Student: What are the two sequences?

Tutor: The target is LAFE_0C01178g1_1 from Saccharomycetales, possibly just one domain of it: MSDQPNQKIDLAQVVPNAVGMLAFDENDNVIEASGLGKDRVTDIAQLKLVELDSEGFGLLQVENVQIIILKQEGKMIAVYTYIKP

The starting design is a 92-residue minibinder: SLEEFIRRFLRRFERRARRALPPGEPFEIEGRAADGYLFVFFRINGEPFVFVLNIFRYLRRAREEGRPLSDEEIEELVERGERKFLELLRRR

This is the structural model for those sequences.
């Protein structure tokens, strides 16, 4: 069949020490939120501005928080982790 | 194994990445594979980065042929990784 992966990546499972996640669609509707992500819906505008690579992955660092972003099938998934010194 | 692949990839990739960085610049790297993707997490002077490579085809071929990925296949992936790495550096 296809030579490409045909499965949804669980970014929160892959990212070490994830403390939350926020998923939203192209109309800024929250699809899912957990942990720190529940209180970060206001980040959506900033997250949409982050430059993504050819695979749809990007990074944003705000203060002591690293946010790893995946855009997939019209949705954006952001995973929050704390930056250690 | 997948762990062996990651180790082989990271060893070669780190060598190339360090050549593109100033001598002695702090550089940390980790790789994780999931669902046909290789995630490469790295830090330069503590600043975190990530890129992703689709490796599904290589893993499928290796499984079908009953062998680990060849050195040539690893090098192809390292070259793709290096291009993504350099693009990330340009945007820094």
């Amino acid at each position: 069949m296809s030579d490409q992966p045909n499965q949804k990546i669980d970014l929160a499972q892959v990212v070490p020490n994830a403390v939350g996640m926020l998923a939203f669609d192209e109309n800024d509707n929250v699809i899912e939120a957990s942990g720190l992500g529940k209180d970060r819906v206001t980040d959506i505008a900033q997250l949409k501005l982050v430059e993504l690579d050819s695979e749809g992955f990007g990074l944003l660092q705000v203060e002591n928080v690293q946010i790893i972003i995946l855009k997939q099938e019209g949705k954006m998934i952001a995973v929050y982790t704390y930056i250690k010194p | 194994s997948l762990e062996e692949f990651i180790r082989r990839f990271l060893r070669r990739f780190e060598r190339r990445a360090r050549r593109a960085l100033p001598p002695g610049e702090p550089f940390e790297i980790e790789g994780r594979a999931a669902d046909g993707y290789l995630f490469v997490f790295f830090r330069i002077n503590g600043e975190p980065f990530v890129f992703v490579l689709n490796i599904f085809r290589y893993l499928r071929r290796a499984r079908e042929e009953g062998r680990p990925l060849s050195d040539e296949e690893i090098e192809e992936l390292v070259e793709r990784g290096e291009r993504k790495f350099l693009e990330l550096l340009r945007r820094r």

Student: And the site?

Tutor: It includes a greasy stretch of target strands, with F57, L59, I68 and L70, and a helix and loop bearing L11, V14, V15 and P16. Polar residues such as D53, E55, Q72 and E73 complete it. At the start, the binder lays strand residues F39, F41 and V52 against the hydrophobic part. Every structure and binding outcome here comes from a model, and none is a measurement.

Student: What does the swap F56L do, in the binder's second helix?

Tutor: Computed binding goes up, making this mutant the incumbent, the best so far and the base for further swaps. The phenylalanine lies against target D3, Q4 and P5, whereas leucine has no consistent partner. The pose shifts, bringing binder A34 onto target V14 and binder D35 onto target L11. Shedding the ring may allow a better seating overall.

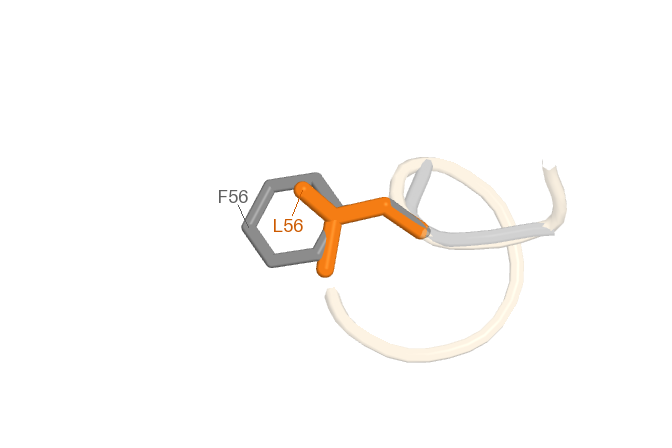
F56L, with the old binder laid onto the new pose; old side chains are gray, new ones orange, and target residues blue, though none is near enough to appear here. These views use one predicted model apiece and draw its polar contacts as dashes; the text goes by what most predictions agree on, which may be fewer bonds.

Student: What about F41M, on the second strand?

Tutor: It ranks lower, so F41 stays. The ring rests on target P16, and with methionine the model cannot place the binder reliably. Aromatic faces stack well against proline, which a flexible chain may imitate poorly.

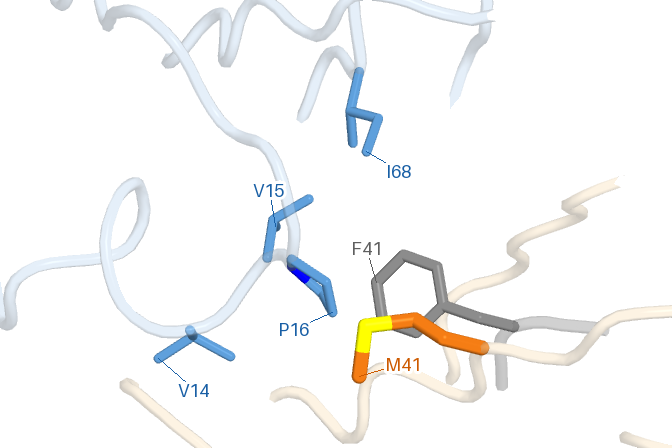
F41M beside target V14, V15, P16 and I68.

Student: And R32A/R80Q?

Tutor: Computed binding goes down, and the pair is dropped. Binder R32, on the first strand, hydrogen-bonds to the backbone of target V14, while R80, on the third helix, forms a salt bridge with target E55. The mutant loses both positive charges and has no dependable pose. Either swap could be responsible.

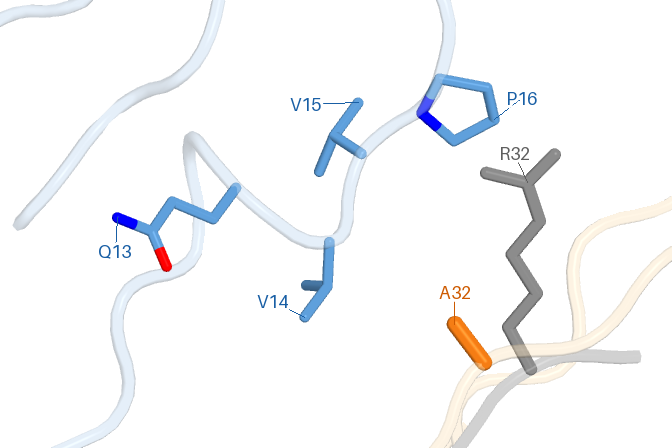
R32A near target Q13, V14, V15 and P16.

Student: How does V50T fare, on the third strand?

Tutor: It ranks about level, and the incumbent keeps its valine. That side chain leans on target L59, while threonine only grazes target F57. Their shapes are similar, which may explain why a hydroxyl is tolerated.

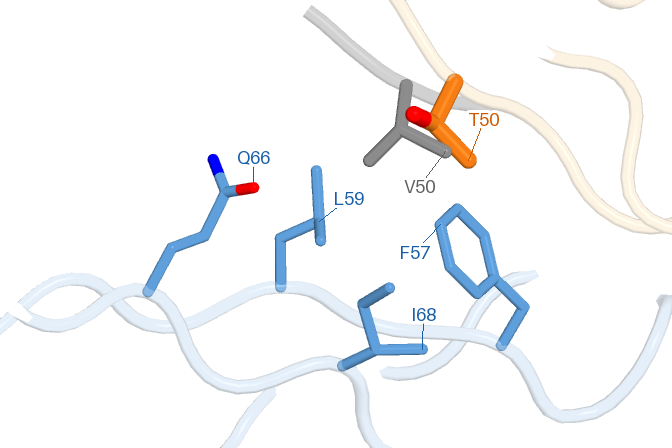
V50T with target F57, L59, Q66 and I68.

Student: What happens with F41M/R80H/K84E?

Tutor: Computed binding goes down sharply, and nothing carries forward. Besides the ring on target P16, the binder gives up third-helix salt bridges from R80 to target E55 and from K84 to target D53. No convincing pose remains. F41M already hurts alone, and a glutamate facing those acids plausibly adds repulsion.

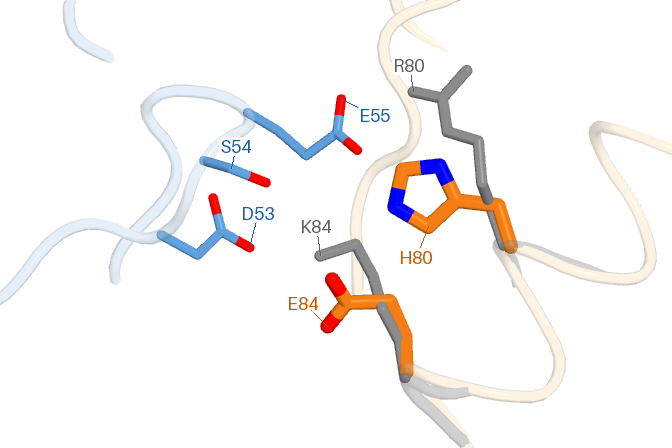
K84E and R80H laid onto the earlier design's pose, by target D53, S54 and E55.

Student: And A33L/A34V/L53K?

Tutor: That mutant ranks lower and is set aside. On the binder's first strand, A33 brushes target V14 and A34 sits against it; on the third, L53 just reaches target E55. Afterwards the placement is uncertain. Larger side chains might crowd the target's V14, but the lysine's share cannot be separated out.

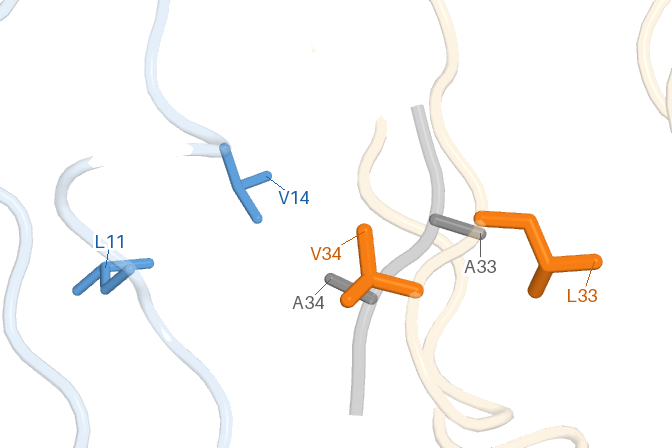
A34V and A33L next to target L11 and V14.

Student: What does F41I give?

Tutor: Computed binding goes down, so phenylalanine stays. Isoleucine is hydrophobic and suits strands, yet like methionine it leaves no trustworthy pose. Together they suggest that the patch around target P16 favors a broad, flat ring.

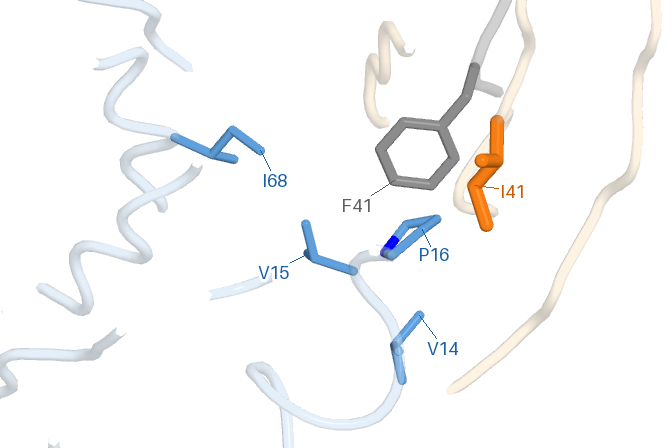
F41I among target V14, V15, P16 and I68.

Student: What about D35E, in the loop after the first strand?

Tutor: This one ranks higher and becomes the incumbent. Aspartate touches target L11 but sits close to target D10, a like charge. Glutamate keeps the L11 contact without that close approach. Its extra methylene probably lets the charge swing clear.

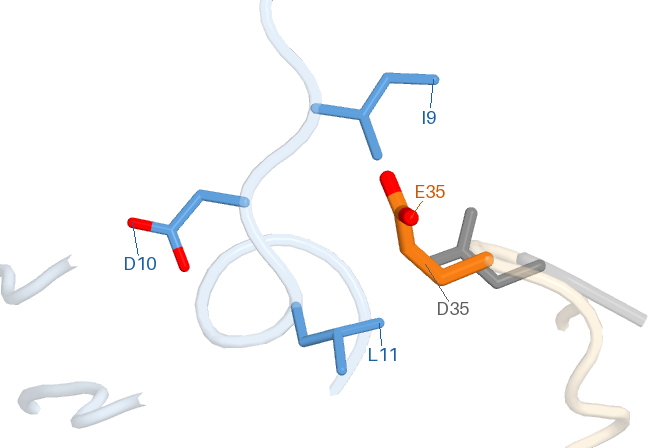
D35E alongside target I9, D10 and L11.

Student: And N54D, on the third strand?

Tutor: Computed binding goes down, and the swap is not kept. Both residues hydrogen-bond through their backbone to target E55, but asparagine also bonds to target Q72. Aspartate loses that link and lies against the target's acidic E55, which may be the cost in this setting.

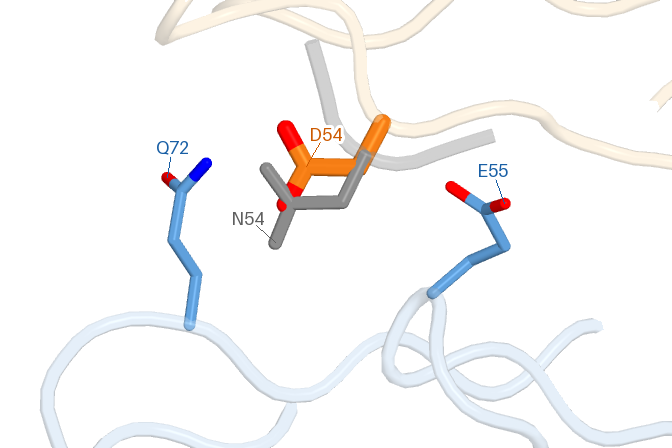
N54D with target E55 and Q72.

Student: How does Y37I/V52A/L56F compare?

Tutor: It ranks lower, leaving the incumbent in place. On the binder's second strand, I37 still meets target L70 and Q72, as tyrosine does. On the third, A52 keeps target F57 but loses L70. The restored binder F56 lacks leucine's contact with target Q72, and binder E35 leaves target L11. Reversing the helpful F56L is a suspect, though no swap is isolated here.

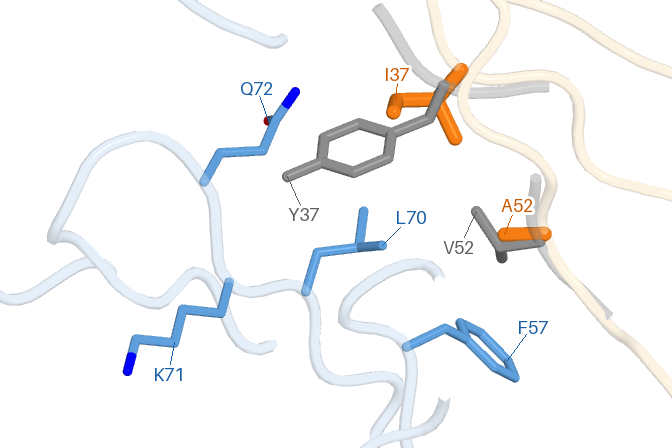
Y37I and V52A facing target F57, L70, K71 and Q72.

Student: What comes of V52F/L53K?

Tutor: Computed binding goes down a long way, and both are discarded. Binder V52 nestles against target F57 and L70, and binder L53 against target E55; the mutant finds no reliable pose. A ring may be too big for valine's space. However, L53K has now appeared in two lower-ranking mutants, so it may contribute despite the acid nearby.

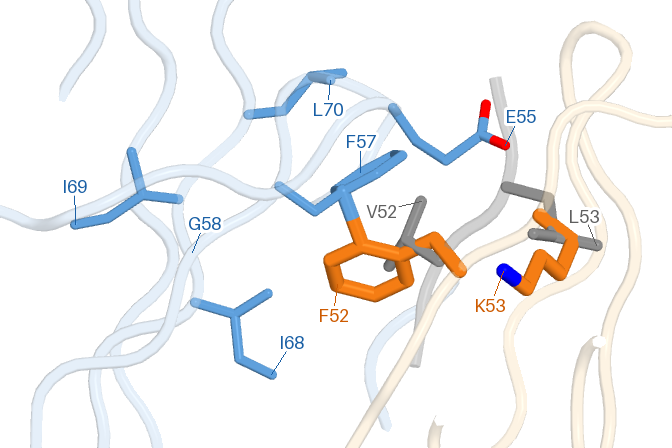
V52F and L53K with target E55, F57, G58, I68, I69 and L70.

Student: And L56H/R60N/R80K?

Tutor: It ranks far lower, so the incumbent holds. In the binder's second helix, L56 touches target Q72 and R60 pairs with target E73, while in the third R80 pairs with target E55. None of the replacements holds a lasting contact. Even lysine misses its salt bridge, hinting that charge needs the right reach and geometry.

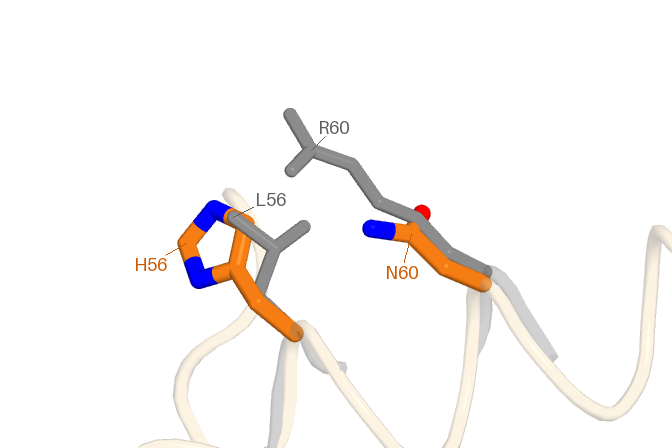
L56H and R60N, with the old binder laid onto the new pose and no target residue near enough to draw.

Student: What about G36Y/V50W?

Tutor: Computed binding goes down, and neither is retained. In the binder's loop, tyrosine lies against target Q72, which glycine only skims. Tryptophan trades valine's contact with target L59 for F57 and I68. Meanwhile binder R32 loses its bond to target V14, and binder F41 leaves target V15. The added bulk may unsettle the fit, or the loop may need glycine's flexibility.

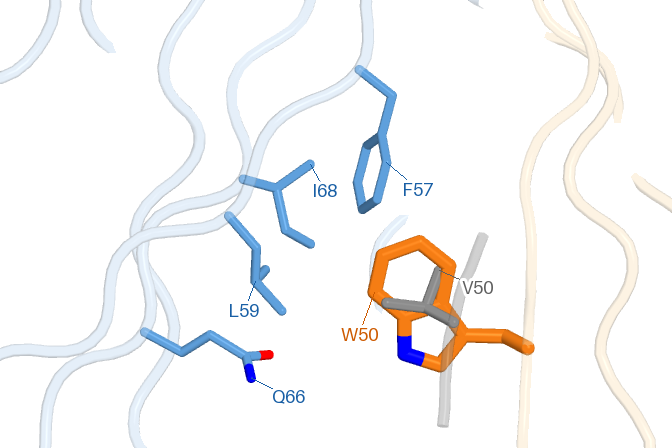
V50W against target F57, L59, Q66 and I68.

Student: What does Y37W do?

Tutor: The mutant ranks higher and takes over as incumbent. Tryptophan preserves tyrosine's contacts with target L70 and Q72 and adds K71. The wider ring probably covers more of this target strand, and here a single swap earns the credit.

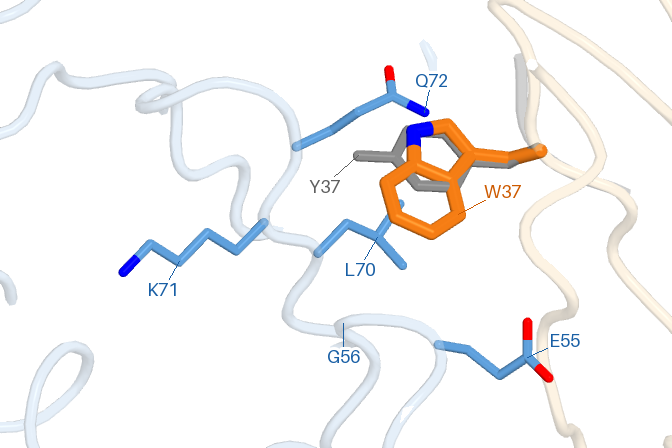
Y37W with target E55, G56, L70, K71 and Q72.

Student: And W37L/F39M/K84R?

Tutor: Computed binding goes down steeply, so all three are rejected. The binder loses the tryptophan and its strand neighbor F39, which spans target L11, V14, V15 and L70. Arginine replaces the lysine paired with target D53. The pose becomes unreliable. Since arginine keeps the charge, the missing rings are the likelier cause, though that is an inference.

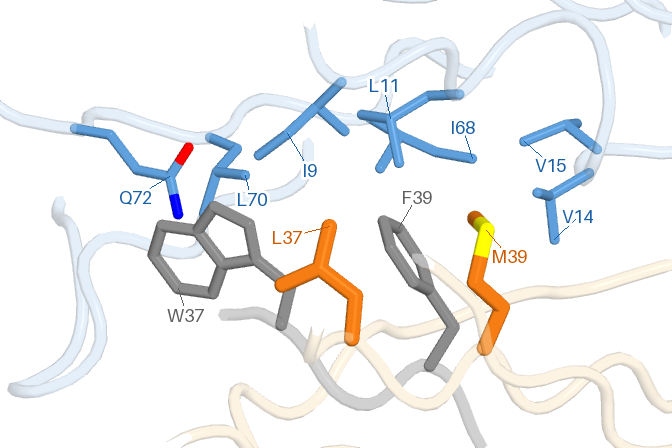
F39M and W37L near target I9, L11, V14, V15, I68, L70 and Q72.

Student: How about F51L/N54D, both on the third strand?

Tutor: Together they rank higher, giving a new incumbent. Binder position 51 hardly reaches target F57 with either residue. Binder D54 keeps the backbone bond to target E55 and this time hydrogen-bonds to target Q72, as does the backbone of binder G36. Binder K84 also gains a bond to target S54.

Student: Why does N54D behave differently from before?

Tutor: Its surroundings now include both W37 and L51 in the binder. Either might help aspartate reach the target's Q72, but the contacts do not say which, and F51L is never tested alone.

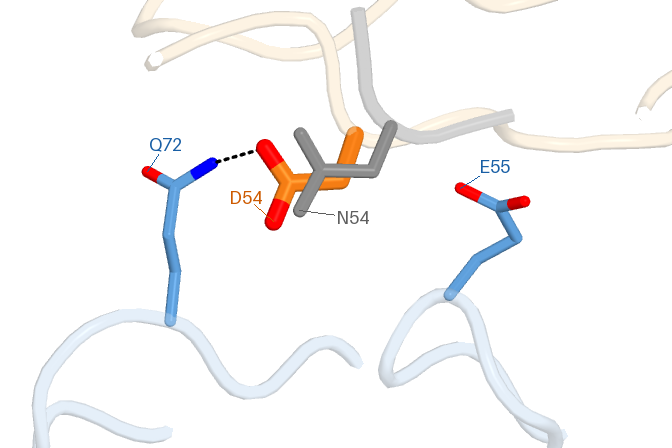
N54D shown with target E55 and Q72.

Student: What happens with F5M/V52A/G81M?

Tutor: Computed binding goes up, and all three join the incumbent. Binder positions 5 and 81, in the first and third helices, have no regular target contact before or after. Binder A52 keeps target F57 and gives up L70. Elsewhere, binder E35 gains a salt bridge with target K75 and binder W37 reaches target E55, while binder F39 leaves target V14 and V15. The binder may settle differently, but the contacts do not single out a cause, and V52A also appears in a mutant that ranks lower.

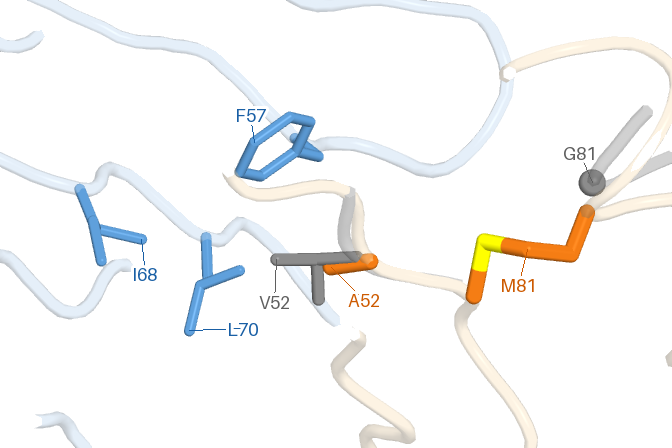
V52A and G81M, with target F57, I68 and L70.

Student: Which design is best overall?

Tutor: That one, carrying F5M/D35E/Y37W/F51L/V52A/N54D/F56L/G81M. It ranks far higher than the start, and its interface is confidently predicted.

Its sequence is: SLEEMIRRFLRRFERRARRALPPGEPFEIEGRAAEGWLFVFFRINGEPFVLALDILRYLRRAREEGRPLSDEEIEELVERMERKFLELLRRR

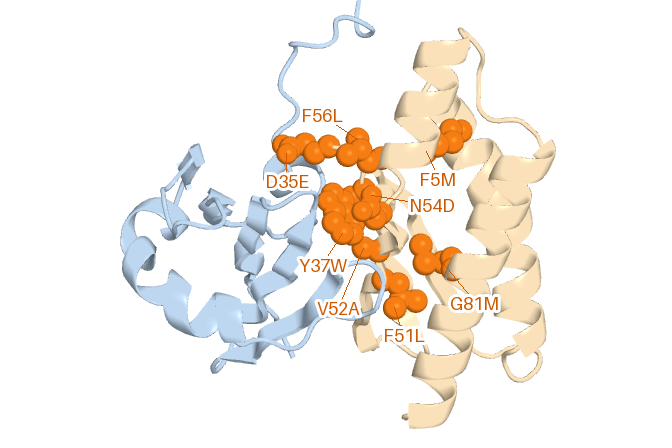
The whole final complex, with the target pale blue, the binder pale orange, and side chains that differ from the start as orange spheres.

Student: So what does this target want from a binder?

Tutor: The predictions favor a row of aromatic rings on the binder's second strand: W37 over target L70, K71 and Q72, F39 against target L11 and L70, and F41 on target V15 and P16. Single swaps support 37 and 41, while the case for 39 is less direct. On the third strand they favor modest side chains, valine or threonine at 50 and alanine or valine at 52, facing the surface around target F57.

Around that core, they favor binder E35 between target L11 and K75, leucine at binder 56, and hydrogen bonds to target Q72 from binder positions 36 and 54, with aspartate at 54 depending on context. Binder R60, R80 and K84 meet target E73, E55 and D53 respectively, although they are only ever changed alongside other residues.

The predictions argue against replacing those rings with nonaromatic chains or holding an acid close to target D10. More tentatively, since the evidence comes from combined swaps, they disfavor bulk at binder 34, 36, 50 and 52, lysine at 53, and disturbing the positive residues that face the target's acids.